The target, a FecR protein domain-containing protein from Betaproteobacteria (possibly one domain of it): MSRRRWLGYVAAATAAPAGMSGWLSQALAAGSLGGVEGVAKLEGNATVNGAPAKVGTPVKPGDRVVTGKASQAVVVVGSDAFLLRGETAIETSGAGGLVTAITVANGKLLAVFGKKELSIKTGPAAIGIRGTGAYLEVEPQRVYFCLCYGEAVIDGRNMPAKVVKTEHHESPLYLLDDGTALRAEPGPFLNHSDAELVMLEALVGREPPFVKNGVYPSKRY

The starting design, a 63-residue minibinder: QRKMTYLEYLRKVEDIFEEAKKNGESNVKEAVKELFKEYYGDDFDEEDFEEEYKFIKFIFGDQ

A model of the two together, with the target as the first chain:
């Protein structure tokens, strides 16, 4: 290749915009998720409705997604994006590509949801949300719930409905089932990050509200 | 006041991965670390970088 930096030979230097081949850059440039649907990333093993999954495997409302040991997956369904940690089981429900409920049977889930009514269901707790980011760790008697931004209403047996409003991780909770009642107590911010939320929202053509409101990501809380 | 937004930072991270794929380079982690230091400034922490890089590699790296 000639090293000539003359007037006419700038084609290589001016050919393609930086970042145009990238998955994130293409999603952000399109302003939507036009080409990203279903299992978008996978490390390790996952199943969709019991069948082995791979990048590109479709996921629709009504499907069950399970990640194996030492695994993780990013899944896009309509306007919603999910990051499943290892040993995580979720089941979506809804119609016409629109998820209206998600059951987290077990495991660790980071999710970003479009503006719509949606219910997150666990064993002891039901959580009504509209257009939020949320992180959950679900165990048989204990649910960790961080409303990363937005508004949620938490319902459980013999517990008054609890309203949570956040802009940026202010009120993480443990939801504790003692067999008689559900109670909520303050928990630490743990096991998820703003980087993950920003990347999930970007997949669905959005930004977290804390970016728009001038709250910038910090490394840890 | 600020040098770049977090999305601008992530786009630059992706560019590093895409250039490395194109050229076969193996200095991706070090280049991302320098960008991470630039974004976080005095808030930089080595363990925070190591943890965040695992997710960055998962998203932008080859499977």
């Amino acid at each position: 290749m000639s090293r000539r930096r003359w007037l006419g030979y700038v084609a290589a230097a001016t050919a393609a915009p930086a970042g145009m081949s990238g998955w994130l850059s293409q999603a952000l440039a399109a302003g939507s998720l036009g080409g990203v649907e279903g299992v978008a990333k996978l490390e390790g093993n996952a199943t969709v409705n019991g069948a082995p999954a791979k990048v590109g495997t479709p996921v629709k409302p009504g499907d069950r997604v399970v990640t194996g040991k030492a695994s993780q997956a990013v899944v896009v369904v309509g306007s919603d994006a999910f990051l499943l940690r290892g040993e995580t089981a979720i089941e979506t429900s809804g119609a016409g590509g629109l998820v209206t409920a998600i059951t987290v049977a077990n495991g660790k889930l980071l999710a970003v949801f479009g503006k719509k009514e949606l219910s997150i269901k666990t064993g002891p707790a039901a959580i009504g949300i509209r257009g939020t980011g949320a992180y959950l760790e679900v165990e048989p008697q204990r649910v960790y719930f961080c409303l990363c931004y937005g508004e949620a209403v938490i319902d459980g047996r013999n517990m008054p409905a609890k309203v949570v409003k956040t802009e940026h991780h202010e009120s993480p909770l443990y939801l504790l089932d003692d067999g008689t009642a559900l109670r909520a107590e303050p928990g630490p911010f743990l096991n998820h990050s703003d980087a993950e939320l920003v990347m999930l929202e970007a997949l669905v053509g959005r930004e977290p509200p804390f970016v728009k409101n001038g709250v910038y990501p910090s490394k840890r809380y | 006041q600020r040098k770049m937004t977090y999305l601008e930072y992530l786009r630059k991270v992706e560019d590093i991965f895409e250039e490395a794929k194109k050229n076969g380079e193996s200095n991706v982690k070090e280049a991302v670390k320098e960008l991470f230091k630039e974004y976080y400034g005095d808030d930089f922490d080595e363990e925070d970088f190591e943890e965040e890089y695992k997710f960055i590699k998962f998203i932008f790296g080859d499977q």

The site combined target helices bearing W23, L24, L28, A195, V198 and M199 with strands bearing K41, E43, V74 and L83, bordered by a loop around S218. The binder met it mainly through helices 1 and 3. Every structure and binding effect described here was computed, not measured. Each candidate was compared with the baseline, the best design up to that point, and edits always refer to binder residues.

The first candidate carried K12→E, at a helix 1 position with no lasting target contact. The charge reversal was predicted to be neutral. The glutamate only grazed the target's R3, probably too loosely for its charge to matter.

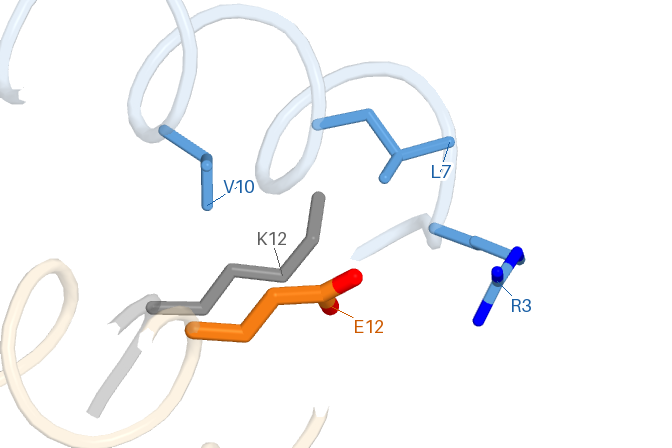
K12→E near target R3, L7 and V10, with the old side chain in gray, the new one in orange and target residues in blue. Dashes in these pictures mark polar contacts in a single prediction; the discussion ignores those that don't recur across predictions.

Next came R2→E, L10→F, E14→Q and F60→V. R2 had rested on target Y216, L10 on V198 and M199, and F60 on L24 and M199, while E14 hydrogen-bonded to S25 and the backbone of W23, L24 and S25. The set was predicted to weaken binding. No reliable complex emerged, so the cause was unclear, though enlarging one hydrophobic contact while shrinking another may have spoiled the fit.

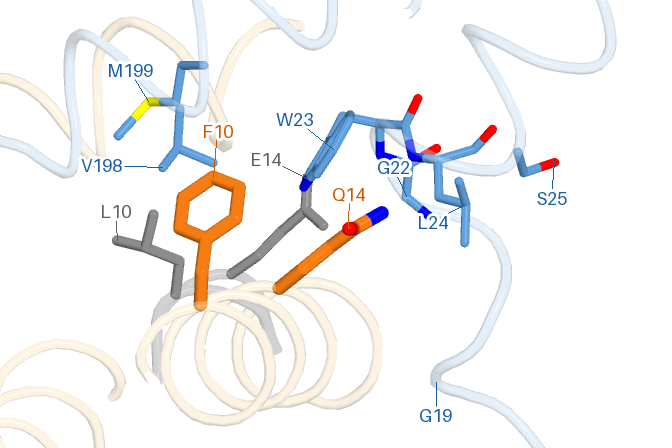
E14→Q and L10→F with target W23, L24, S25, V198 and M199.

Another candidate combined L7→I, D15→K, D48→I and Q63→N. L7 had touched target V198 and E207, D15 nothing consistently, D48 K219 and R220, and Q63 K41 and the L42 backbone. It came out level in the prediction. I7 lost hold of the target, but I48 met P217 and K219, N63 hydrogen-bonded to K41, and binder D45 gained a salt bridge to K219. These changes may have cancelled out.

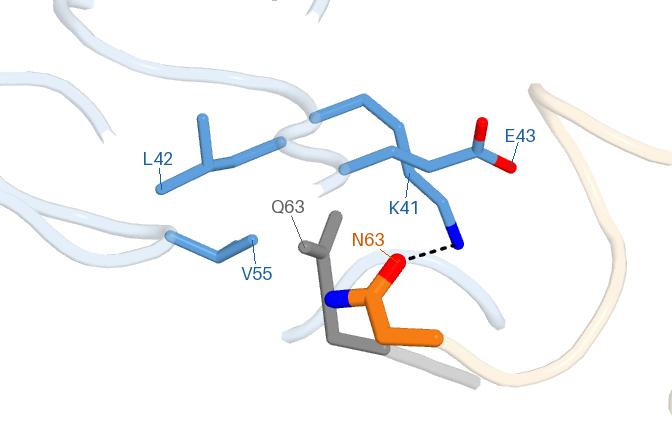
Q63→N beside target K41, L42, E43 and V55.

R11→L replaced a helix 1 arginine that lay against target L28. The calculation had no real preference. The leucine reached L24 and S25 as well as L28, but binder L7 slipped off V198, perhaps offsetting the extra packing.

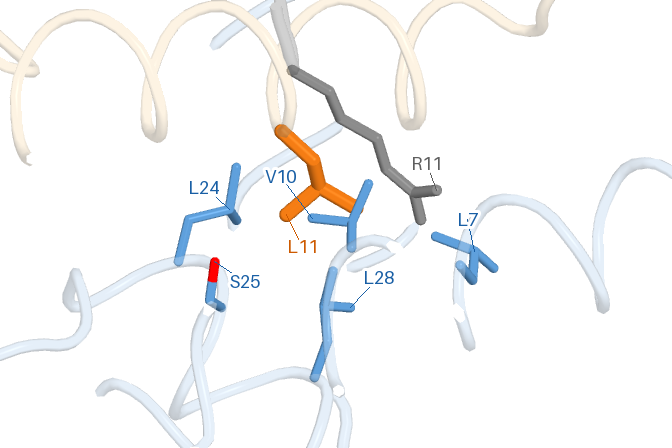
R11→L near target L24, S25 and L28.

L10→I moved the branch point of a side chain lying on target V198 and M199. Predicted binding was essentially unchanged. The binder settled differently, with I10 retaining only M199 and L7 leaving V198, so the site seemed to allow some play here.

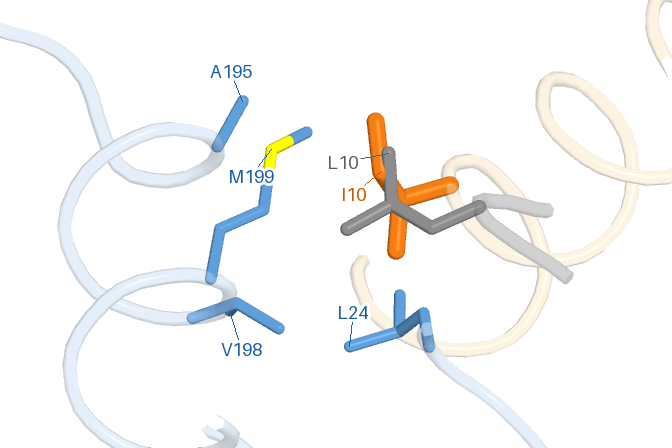
L10→I among target L24, A195, V198 and M199.

Y6→F, F44→D, D48→E and I56→V were tried together. Y6 had covered target A195, V198 and P217, F44 had brushed K219, D48 had met K219 and R220, and I56 had no regular partner. The result was neither a predicted gain nor a loss. F6 lay on D194, A195 and V198, and E48 kept K219, suggesting that the tyrosine hydroxyl was dispensable.

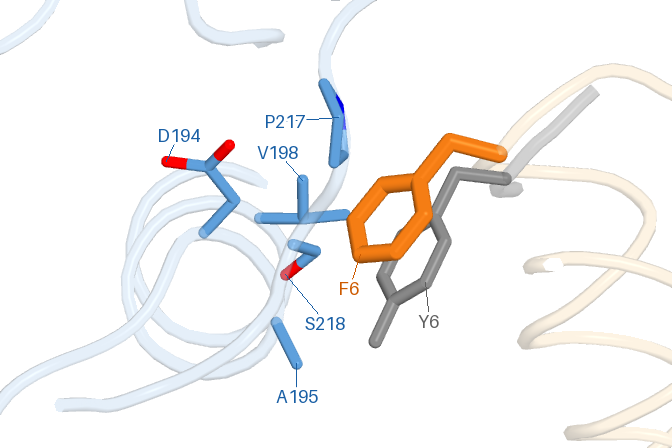
Y6→F with target D194, A195, V198 and P217.

The following candidate made R2→L, E14→S, F55→M and F58→Y. Besides R2's contact with target Y216 and E14's hydrogen bonds, this involved two helix 3 rings: F55 on L83, E196 and M199, and F58 on K41, L42, E43, Q72 and V74. It came out far behind in the prediction, without a dependable binding geometry. An added hydroxyl might fit poorly in F58's enclosed position, but no edit could be singled out.

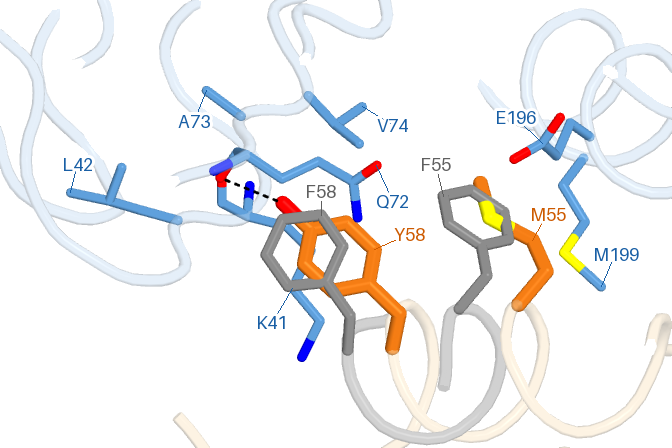
F58→Y and F55→M with target K41, Q72, V74, E196 and M199.

Then came Y39→S, Y40→F, F60→W and Q63→D. Y39 had skimmed target Y216 and P217, Y40 had touched S218, F60 L24 and M199, and Q63 K41 and L42. The combination was predicted to be neutral. W60 kept both partners, implying room for a larger ring, and F40 moved to P217. S39 and D63 had no lasting contacts, while binder E18 and E52 gained hydrogen bonds to G22 and Y216, respectively.

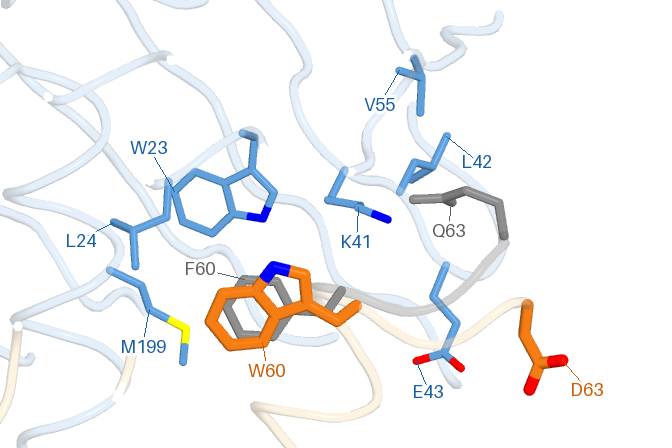
F60→W and Q63→D with target W23, L24, K41 and M199.

E14→A, D15→E, Y39→F and F55→M cut back the glutamate bonded to target W23 through S25 and replaced the ring on L83, E196 and M199. D15 and Y39 had made little or no contact. This candidate finished about even in the prediction. The binder shifted, A14 lost the hydrogen bonds, E15 met target W6, and M55 kept the ring's partners. Neither E14 nor F55 therefore seemed indispensable, which pointed suspicion in the earlier large loss toward F58→Y or the combination itself.

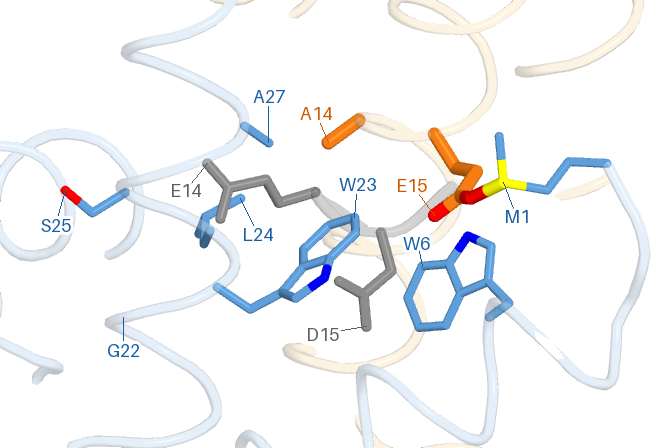
E14→A and D15→E near target W6, W23, L24 and S25.

R11→H, D48→I, F55→W and F58→P altered residues touching, in turn, target L28, the K219 and R220 pair, the L83 and M199 patch, and the strands around K41 and V74. The calculation disfavored them and gave no trustworthy pose. Proline was a plausible cause, since it removes the ring and disrupts helical hydrogen bonding, though the bulky W55 may also have contributed.

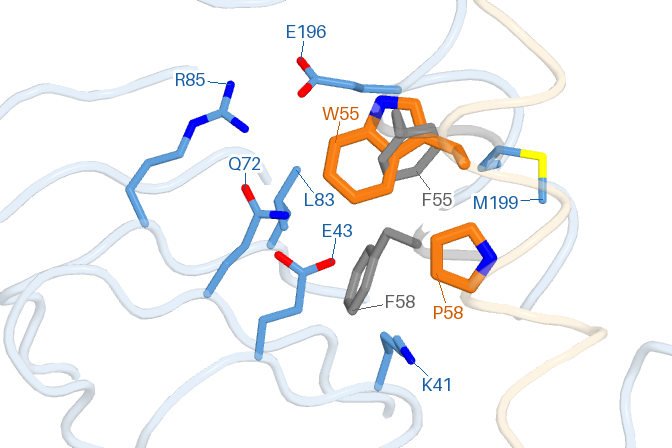
F55→W and F58→P with target K41, Q72, L83 and M199.

The next set was K12→E, D15→R, D48→E and I59→M. K12 and D15 had no consistent partners, D48 lay by target K219 and R220, and I59 touched W23 and M199 while its backbone hydrogen-bonded to K41. This gave a large predicted gain, and all four edits entered the baseline. M59 kept those contacts and added a backbone hydrogen bond to W23, which binder F60 now reached too. E12 and R15 stayed clear of the target and E48 hardly met it. I59→M was thus the likeliest contributor, its flexible, unbranched chain perhaps letting the helix end seat better, but it was never tested alone.

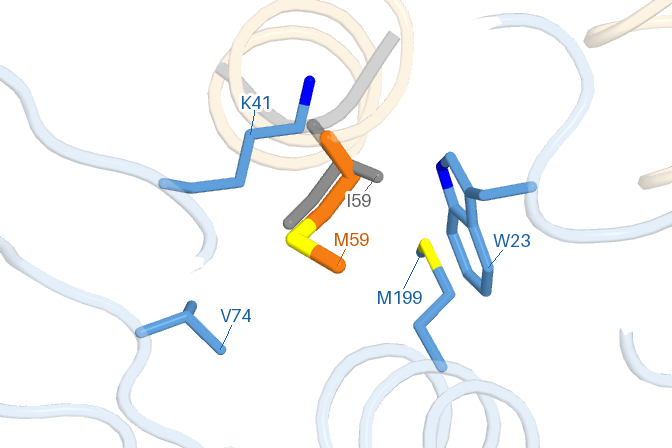
I59→M among target W23, K41, V74 and M199.

On that baseline, Y6→L replaced the ring over target A195, V198 and P217. It was predicted to strengthen binding and was kept. L6 met D194, A195 and V198, while binder L7 traded E207 for V211 and L10 gained A195 and V198. The smaller hydrophobic side chain probably let helix 1 fit more closely, outweighing contacts lost by binder Y39 and E52.

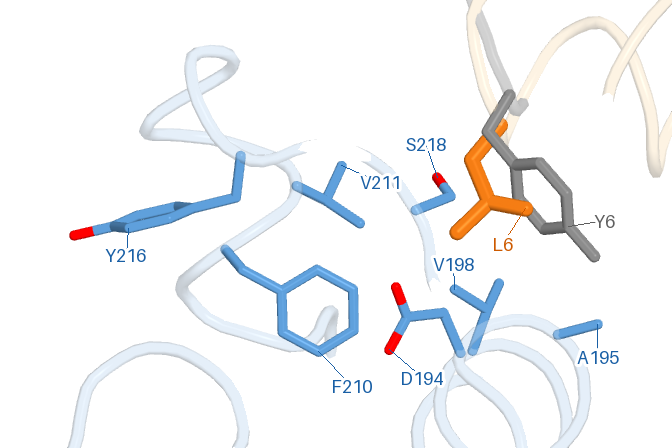
Y6→L with target D194, A195, V198 and V211.

Q1→E, E8→T, E12→D and R15→L all changed residues without regular target partners. The prediction hardly moved. L15 reached target V10 and D12 brushed it, apparently to little effect. Losing R15 without a predicted cost also argued against its having driven the earlier gain.

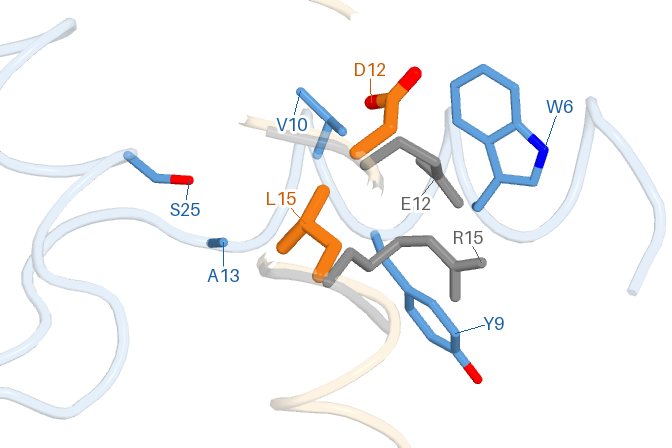
R15→L and E12→D near target W6, Y9 and V10.

In R2→N, R11→L, E12→K and Q63→N, only R11 (on target L28) and Q63 (bonded to the L42 backbone) had been engaged. The calculation favored neither version. L11 again spread onto L24 and S25, while N63 lost the hydrogen bond and binder L7 left V211, possibly another even trade.

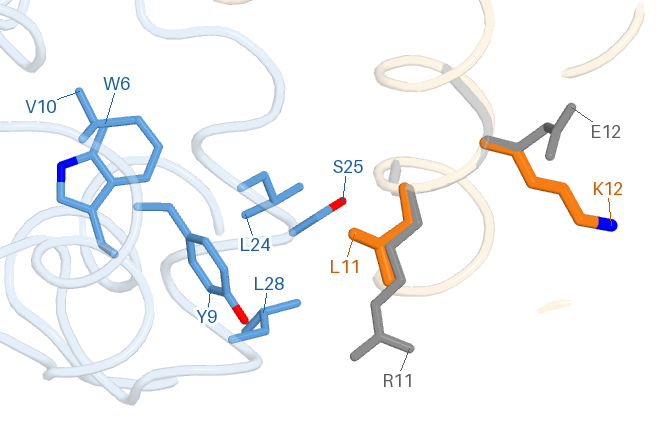
R11→L and E12→K with target V10, L24, S25 and L28.

L6→S, E8→Y, E12→K and E38→D changed the leucine on target D194, A195 and V198, plus three residues that had no firm contacts. The predicted loss was large. The binder moved, S6 only skimmed G214 and V215, and binder L7 and L10 lost V211 and A195, respectively. L6→S was the main suspect, since a small polar side chain cannot cover that hydrophobic surface, although it was not isolated.

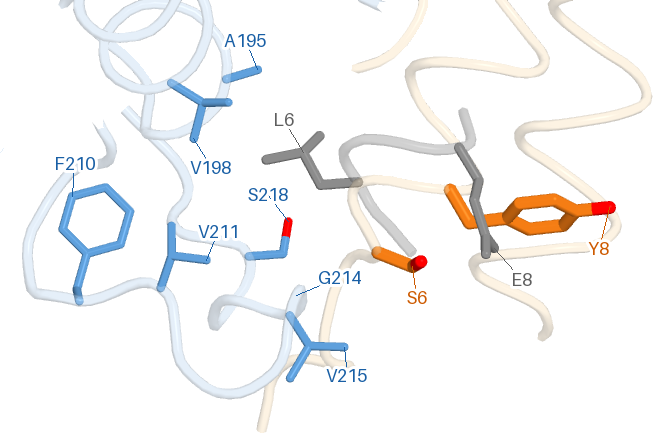
L6→S and E8→Y with target A195, V198, G214 and V215.

L6→I came with E51→K, K54→R and I56→F. L6 had lain on target D194, A195 and V198, E51 had been free, K54 had just reached E43 and Q72, and I56 had grazed M199. The set was predicted to be beneficial and became the baseline. I6 kept D194 and V198, K51 and binder E52 met Y221, R54 formed a salt bridge with target E43, and F56 covered A195 and M199. Helix 3 plausibly profited from both charge pairing and added hydrophobic contact, but the credit could not be divided.

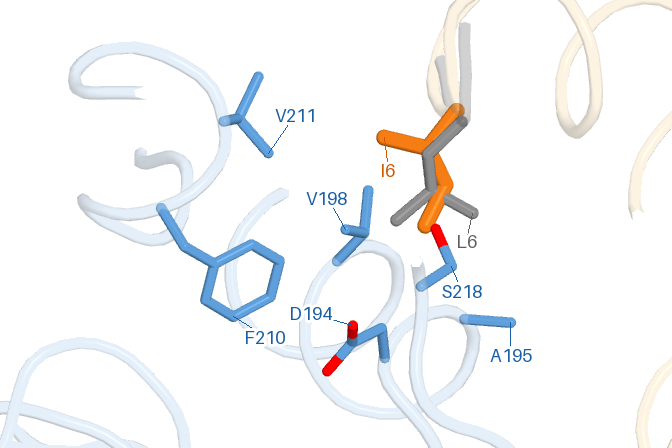
L6→I with target D194, A195, V198 and V211.

Y40→F removed the hydroxyl from a helix 2 ring lying against target R220. The edit was predicted to be neutral and was not kept. F40 retained R220 and also touched S218, suggesting that the ring was sufficient.

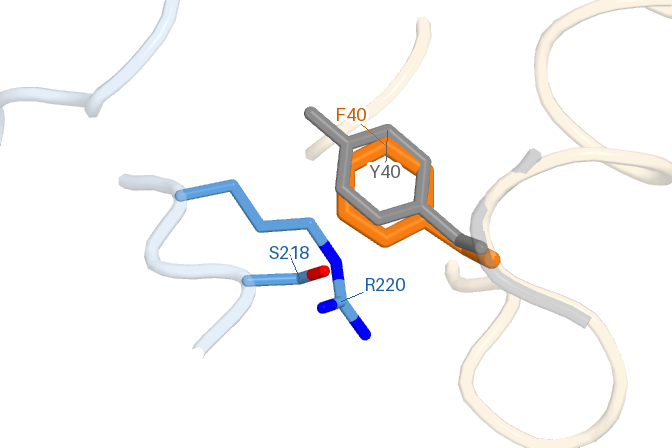
Y40→F beside target S218 and R220.

The best design overall carried Y6→I (by way of leucine), K12→E, D15→R, D48→E, E51→K, K54→R, I56→F and I59→M. It came out far ahead of the start in the prediction, with a confidently modelled interface.

Its sequence: QRKMTILEYLREVERIFEEAKKNGESNVKEAVKELFKEYYGDDFDEEEFEKEYRFFKFMFGDQ

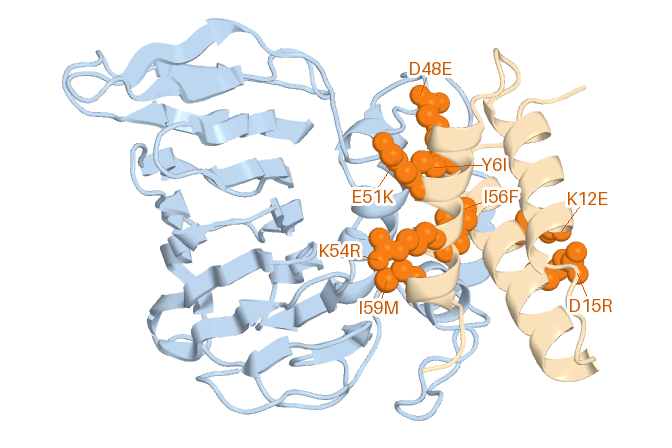
The final complex, with the target in pale blue, the binder in pale orange and side chains that differ from the start as orange spheres.

For this target, the predictions favored a hydrophobic core built from two binder helices. On helix 1, position 6 did best with a medium aliphatic side chain, leucine or isoleucine, against target V198, supported by L7 and L10. On helix 3, the favored design placed F55, F56, M59 and F60 around target M199, with the last two also reaching W23 and F58 lying against the strands at K41 and V74. Methionine at 55 and tryptophan at 60 appeared tolerated.

Around that core, the best model paired binder R54 with target E43 and binder E48 with R220, while E14 and E18 hydrogen-bonded to the stretch from S21 to S25. None of these was shown to be essential, and positions 12 and 15 accepted varied chemistry. The calculations argued for avoiding a small polar residue at 6, replacing F58 with tyrosine or proline, or combining a larger residue at 10 with a smaller one at 60, although each warning came from a candidate with several edits.